How does a pair of helices grip a surface made largely of strands and loops, where threonine, serine and arginine side chains surround a few nonpolar ones? Water already solvates these polar groups, so a binder has to compensate for whatever it buries. The target is an Ada DNA repair metal-binding domain-containing protein from Actinomycetes, possibly just one domain of it, and the binder is a 94-residue miniprotein. Structures and outcomes here are all computational predictions, with no affinity measured.

Target sequence: MSRTALKTLRAPTPTISGAAAVGTKLTAKPGTWTSGTARSYRWYADGKAISGATRSTFTPSTAQQGKRITVQVTGKRSGYSTVTRTSKATLKVARSSTPKITGSATAGKTLSASVGTWTSSTSFSYQWRANGTSIKGATSRTYKVASAHTGKRISVVVTGRKSGHTTLTRTSASTATVQKAAPAKRPTSVKHTSSSWNCPKDYPIKGNASSRIYHMPSGQYYDRTNPEYCFATESAARSAGYRASQR

Starting binder, which serves as the current lead: MSNKEIIKKAKSENGGLRDAYIQFLEKEIKEKKEDMKGLKAQLKETQKKLAKLKGDKDSDEAQTLKITAKALKNYIKTEKAELKKLEAEKKKAS

The predicted pose of the binder on its target:
């Protein structure tokens, strides 16, 4: 009576390479099996077979979000017992989206990171960058644009993590070129402290505080007024309680 | 039911609660150990990708990988500390 005992395949435990994330390809690494072994694959999410997922690679969709991925490798060879091996599970499949920056790319203005759709209850960390270089200490969801970055483009790198899940990092598009700050609002008046009777060029209207009369440069008494205040505009003088000289 | 029987039942239920708590901790420890292995694997693969870009170390991709690796290292450190607390809690409950 002939014995038909089947031989034993060398059949290592497979591994999975790639981050378990929506849209990221996972690759089965079957290891070294007995030469001539035909191998087939099947992917699982939380122990349930994923329909149609029978290639050596698999890209999770949102249907696998929050689930752990495994792969089975089945080896067959004539004269050998068929062997099936299952990988260890991945971290839970995480979801991310490309973050966006809101706000004006202007020195002195504050930008905000909008993270979009990620795994529910994801914890975020941030790193702001100027022309692709990390801005030291700029790790809040918001960033007040430093004037030193005028002429540069700002981006933000967002890292999302959640217990049991793959950690994901996404980078925003760069902003428009940072514009310099608008000029600071100038005072509308200045106190006159010069020994000359001249007002500064930008504050040409002379104010006599005792009379509460202001004098335009075109006025008859302008050169003969030693001002106590100098105003940028007639409106500023009137708001300060001065009235126009009749001459 | 006698007072003696009531007391015996309460003691049995307290022992059952302690055992259930220990089983909960064992499960949490096992899951955290496996998750840390996953995080370490993710870090190793991130570092491998970064090494392949060493001729272009200032690219957006390389800088993003550096940030990812730093985040993973910090997260693994935090998770290791939490695992240590879980192991101490299980020892205390045992």

Candidate 1 is D60W+Y75D, both on the binder's helix 2. D60 only grazes target R129 and G132, while Y75 rests against target R161 and hydrogen-bonds to the K162 backbone. The pair is predicted to be very harmful, and no reliable complex emerges. Losing the ring beside R161 may be responsible, but so may the added bulk at position 60.

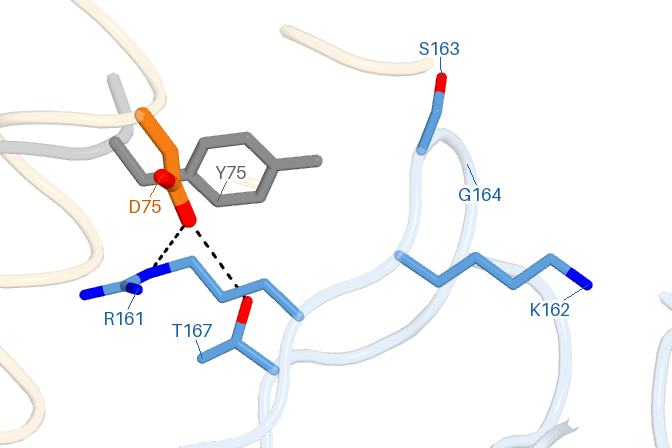
Y75D near target R161 and K162, with the old side chain gray, the new one orange and target residues blue. The close-ups each come from a single predicted structure, whose polar contacts are dashed; a bond that most other predictions lack is treated as absent in the text.

Candidate 2, D35E+Y75D, combines the same tyrosine replacement with a longer acid on helix 1. D35 forms a salt bridge with target R68 and touches L91. Computed binding goes down sharply, leaving the binder's placement uncertain. Aspartate could in principle pair with target R161, but it lacks the reach and flat face of tyrosine. D35E may also contribute.

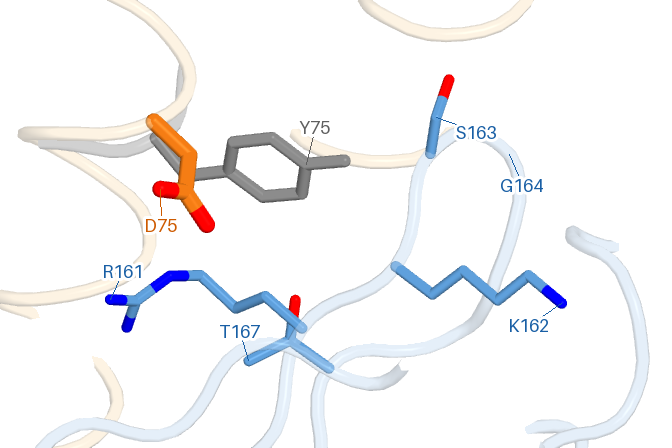
Y75D with target R161, K162 and S163.

Candidate 3 carries only Q42E. On helix 1, Q42 lies against target T167 and hydrogen-bonds to its backbone. The result is a large predicted loss, with no trustworthy docking. Glutamate keeps the shape of glutamine while exchanging a hydrogen-bond donor for a negative charge, which this arrangement of the interface may not accommodate.

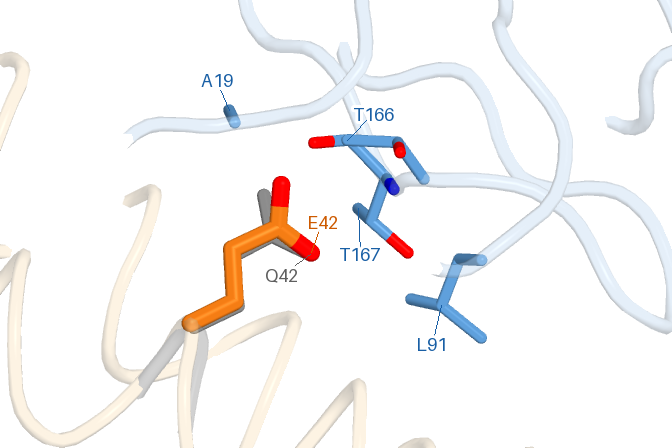
Q42E, overlaid on the lead's pose, near target L91, T166 and T167.

Candidate 4 is G38F, at a helix 1 glycine that just brushes target L91. It scores far below the current lead, and the binder finds no settled position. A ring beside leucine looks chemically reasonable, but the gap may be too narrow for one.

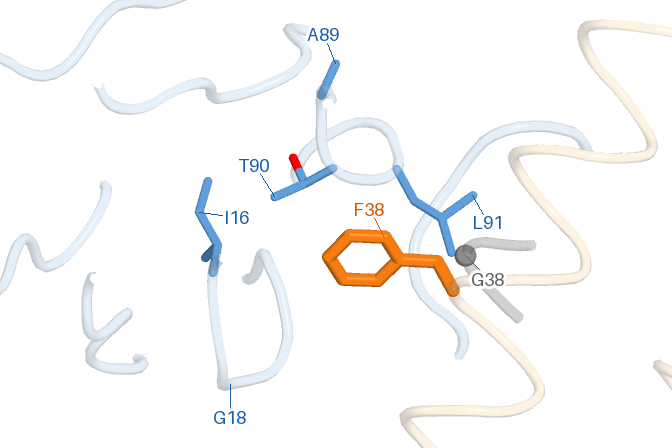
G38F beside target A89, T90 and L91.

Candidate 5, L39F+I67V, alters a nonpolar residue on each helix. L39 touches target L91, and I67 sits against target Q127 and V157. The predicted loss is large and the binding mode is unresolved. One side chain grows and the other shrinks, so either crowding or a cavity could be the cause.

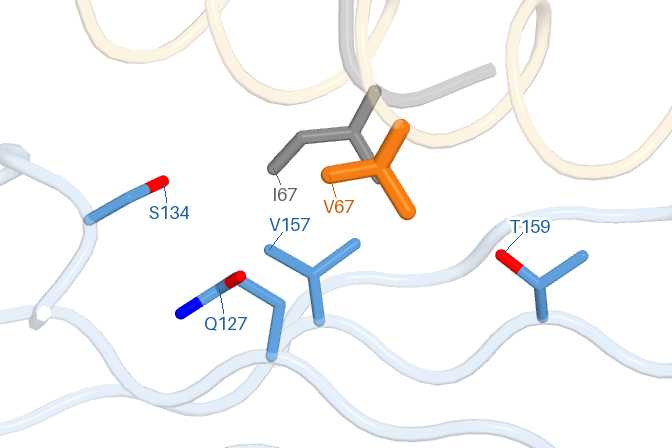
I67V with target Q127, S134, V157 and T159.

Candidate 6 is D35V+Y75D, replacing the acid paired with target R68 and the tyrosine on target R161. Computed binding falls steeply, with no dependable pose. Y75D has now fared badly with three different partners, which makes it the common suspect, although none of these candidates isolates it.

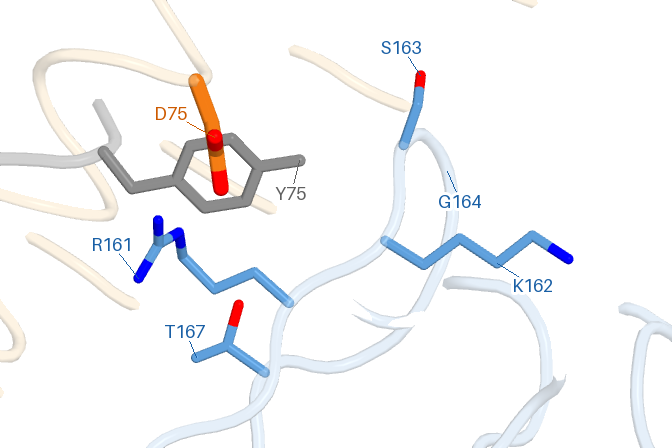
Y75D near target R161, K162 and G164.

Candidate 7, Q42R, puts a long cation in place of the glutamine bonded to the backbone of target T167. It is predicted to be strongly harmful, and the complex is poorly defined. Arginine can donate hydrogen bonds, but its length may not suit the distance to this loop.

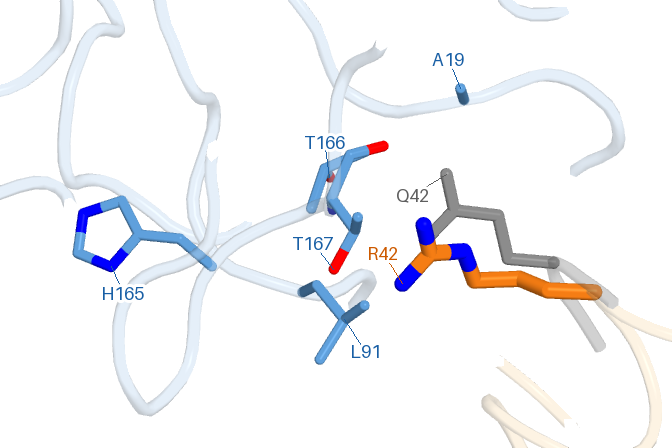
Q42R, overlaid on the lead's pose, near target L91, H165 and T167.

Candidate 8 is D60Y+Q63Y. D60 sits at the fringe of target R129 and G132, and Q63 hydrogen-bonds to the G132 backbone. This design scores far below the lead and has no convincing placement. The rings may be too bulky for this end of helix 2, or the glutamine's bond may be missed.

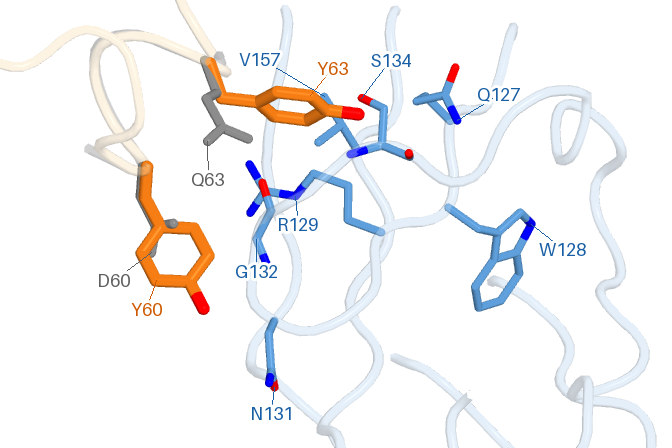
D60Y+Q63Y, overlaid on the lead's pose, near target Q127, R129 and G132.

Candidate 9, Q42N+L72Q, changes residues that meet target T167 from opposite helices, Q42 with its backbone hydrogen bond and L72 through nonpolar contact. A large predicted loss follows, without a credible complex. Asparagine may fall short of the backbone, and glutamine offers a more polar surface than leucine. Their effects cannot be separated.

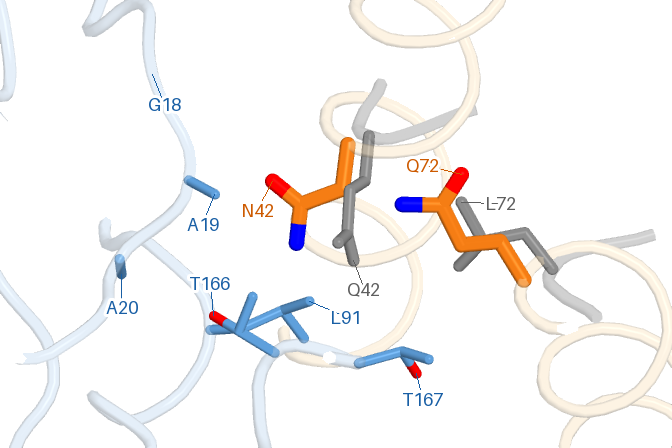
Q42N+L72Q, overlaid on the lead's pose, around target T166 and T167.

Candidate 10 is Q42W+Y75W, substituting indoles for the glutamine at target T167 and the tyrosine at target R161. Computed binding goes down heavily and the docking is unreliable. Position 75 stays aromatic, but tryptophan may be too large at either site.

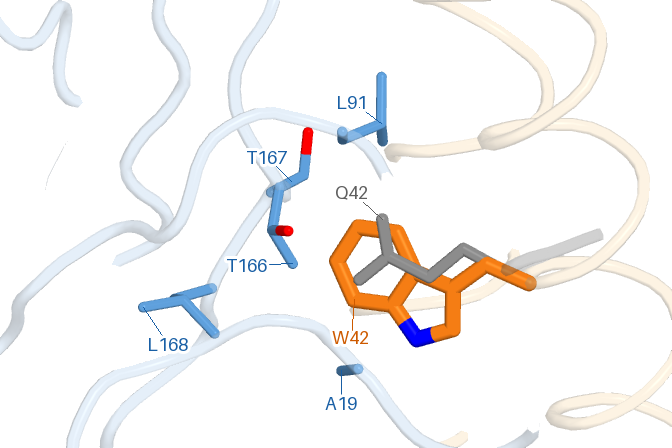
Q42W, overlaid on the lead's pose, near target L91, T167 and L168.

Candidate 11 is E45Y+A71V. E45 on helix 1 hydrogen-bonds to the backbone of target G18, and A71 on helix 2 touches target T159. The pair is predicted to be harmless but no better, so the lead stays. Y45 leans on G18 instead of bonding to it, and V71 reaches R161 as well as T159. Added contact may roughly offset the lost hydrogen bond.

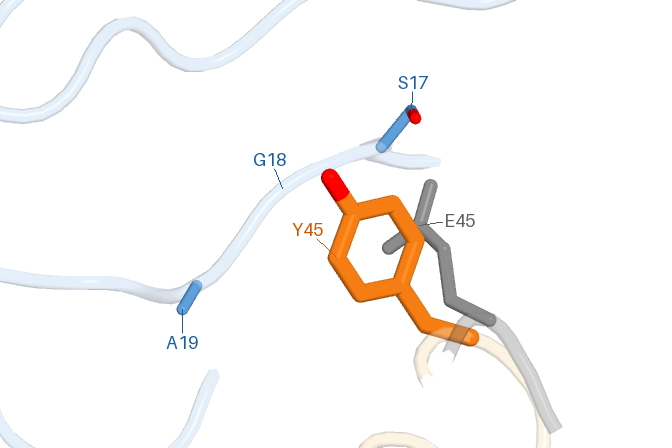
E45Y beside target S17, G18 and A19.

Candidate 12 is T68V, at a helix 2 threonine that both touches and hydrogen-bonds to target T169. It scores below the lead, and its pose is in doubt. Valine is nearly the same shape, with a methyl in place of the hydroxyl, so the missing hydrogen bond is the likely cause.

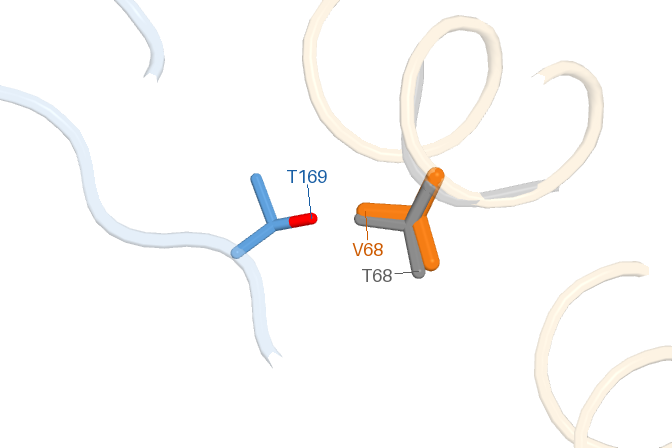
T68V opposite target T169.

Candidate 13 is Q42E+Y75F. Q42 bonds to the backbone of target T167, and Y75 lies on target R161 while bonding to the K162 backbone. The combination is predicted to be helpful and becomes the current lead. The binder shifts: E42 hydrogen-bonds to both the backbone and side chain of T167 and touches L91, while F75 spreads across target F124, S125 and R161. Binder D35 trades its R68 salt bridge for one with R161 and touches S163, and binder L39 also meets R161.

Q42E alone was a large predicted loss, so its effect depends on context. Removing the tyrosine hydroxyl may free the ring to settle on the strand, allowing a pose that suits glutamate. Y75F is not tested alone, so the credit belongs to the pair.

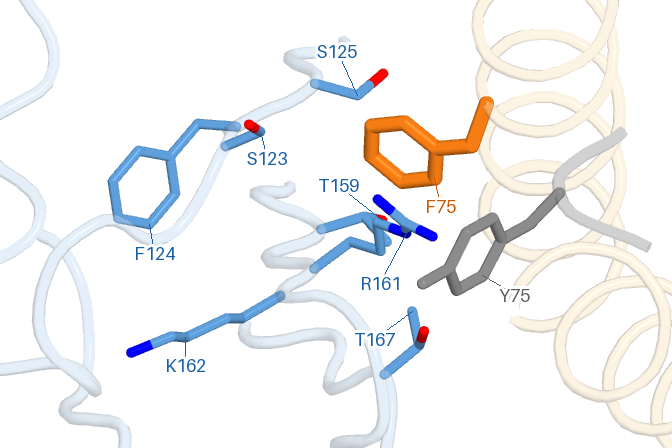
Y75F with target F124, S125, R161 and K162.

Candidate 14 adds G38D, at a glycine with no persistent target contact in the shifted pose. Computed binding goes up, and this design takes over as lead. D38 now rests against target L91. A short side chain may fill space that phenylalanine overfilled, though G38F was tried before the shift. Aspartate also forms helices more readily than glycine. No salt bridge appears to explain a preference for its charge.

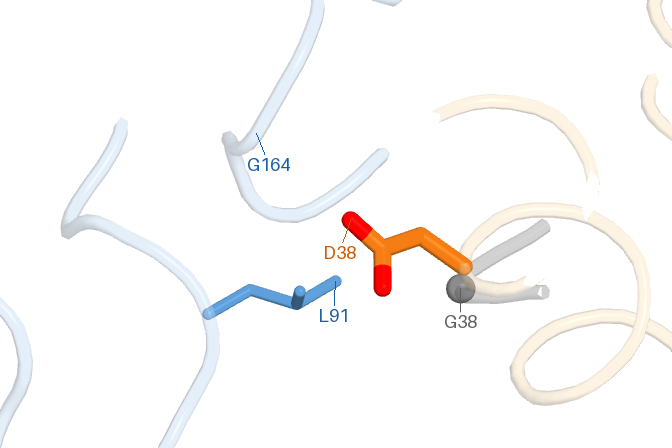
G38D with target L91 and G164.

Candidate 15, I67Y+L72F, places rings on helix 2 where I67 meets target Q127 and V157 and L72 meets target T167. It is predicted to be very harmful, with no well-defined complex. Both sites may be fitted to aliphatic side chains, although either mutation could account for the loss.

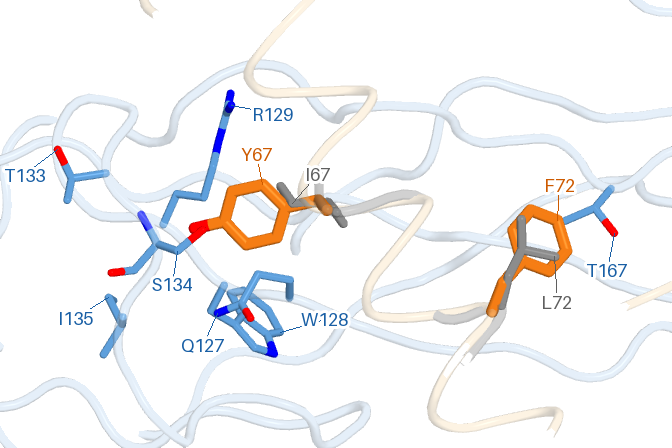
I67Y+L72F, overlaid on the lead's pose, near target Q127, S134 and T167.

Candidate 16 is D38G+E45A. D38 touches target L91, whereas E45 no longer makes a lasting contact. The outcome is a predicted loss, and the lead is kept. Neither new residue holds on to the target. Giving up the L91 contact is the likelier cause, since it reverses candidate 14, but E45A may play a part.

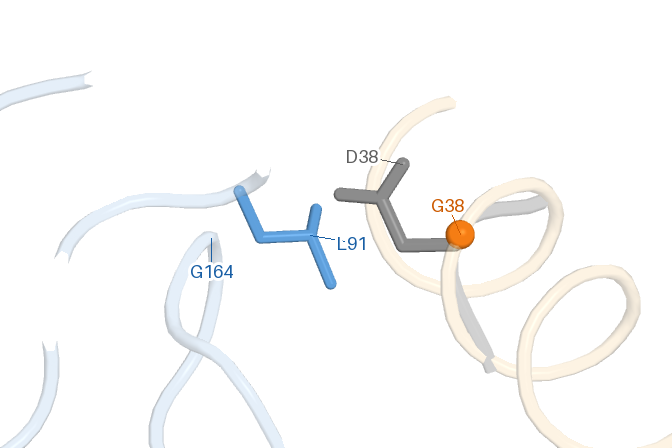
D38G near target L91 and G164.

Candidate 17 is T64I+E79D, both on helix 2. T64 touches target T169, and E79 lies against target R161 and forms a salt bridge with it. This design scores above the lead and replaces it. I64 now contacts target V157, D79 keeps the R161 salt bridge with a shorter side chain, and binder D35 loses its own bridge to R161. Isoleucine against valine is a plausible source of the gain, but neither mutation is isolated.

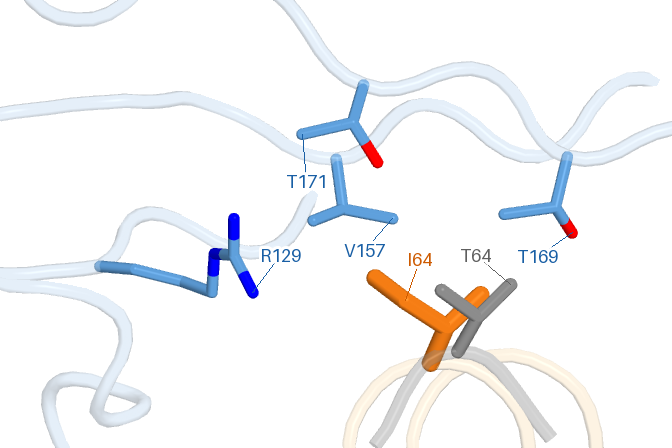
T64I among target R129, V157, T169 and T171.

Candidate 17 is the best design overall. It carries G38D+Q42E+T64I+Y75F+E79D, scores far above the start and has a confidently predicted interface. In that model, binder D60 pairs with target R129 and binder D35 hydrogen-bonds to target S163, while binder K32 sits near the like charge of target R161.

Final binder sequence: MSNKEIIKKAKSENGGLRDAYIQFLEKEIKEKKEDMKDLKAELKETQKKLAKLKGDKDSDEAQILKITAKALKNFIKTDKAELKKLEAEKKKAS

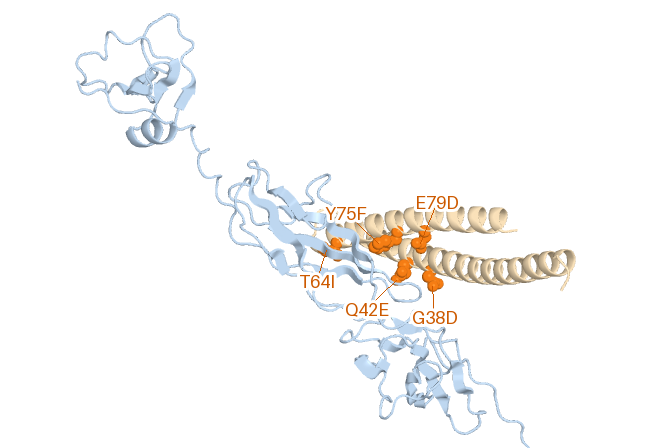
The whole final complex, with the target pale blue, the binder pale orange and side chains that differ from the start as orange spheres.

Against this target, the predictions favor a helix 2 that lays modestly sized nonpolar side chains across the strands: I64 and I67 at target V157, alanine or possibly valine at position 71 over T159, and L72 at T167. Position 68 does better with a hydroxyl for target T169. Phenylalanine at position 75 covers target S123 through S125 and R161, and acids at positions 60 and 79 pair with target R129 and R161. On helix 1, the favored choices are a short side chain such as D38 against target L91 and glutamate at position 42 bonding to T167, the latter only in the company of F75.

The predictions argue against phenylalanine at 38, arginine at 42, valine at 68 and Q42E on its own. Aspartate at 75 and bulky rings at 39, 42, 60, 63, 67 and 72 are also suspect, though each appears only alongside another mutation.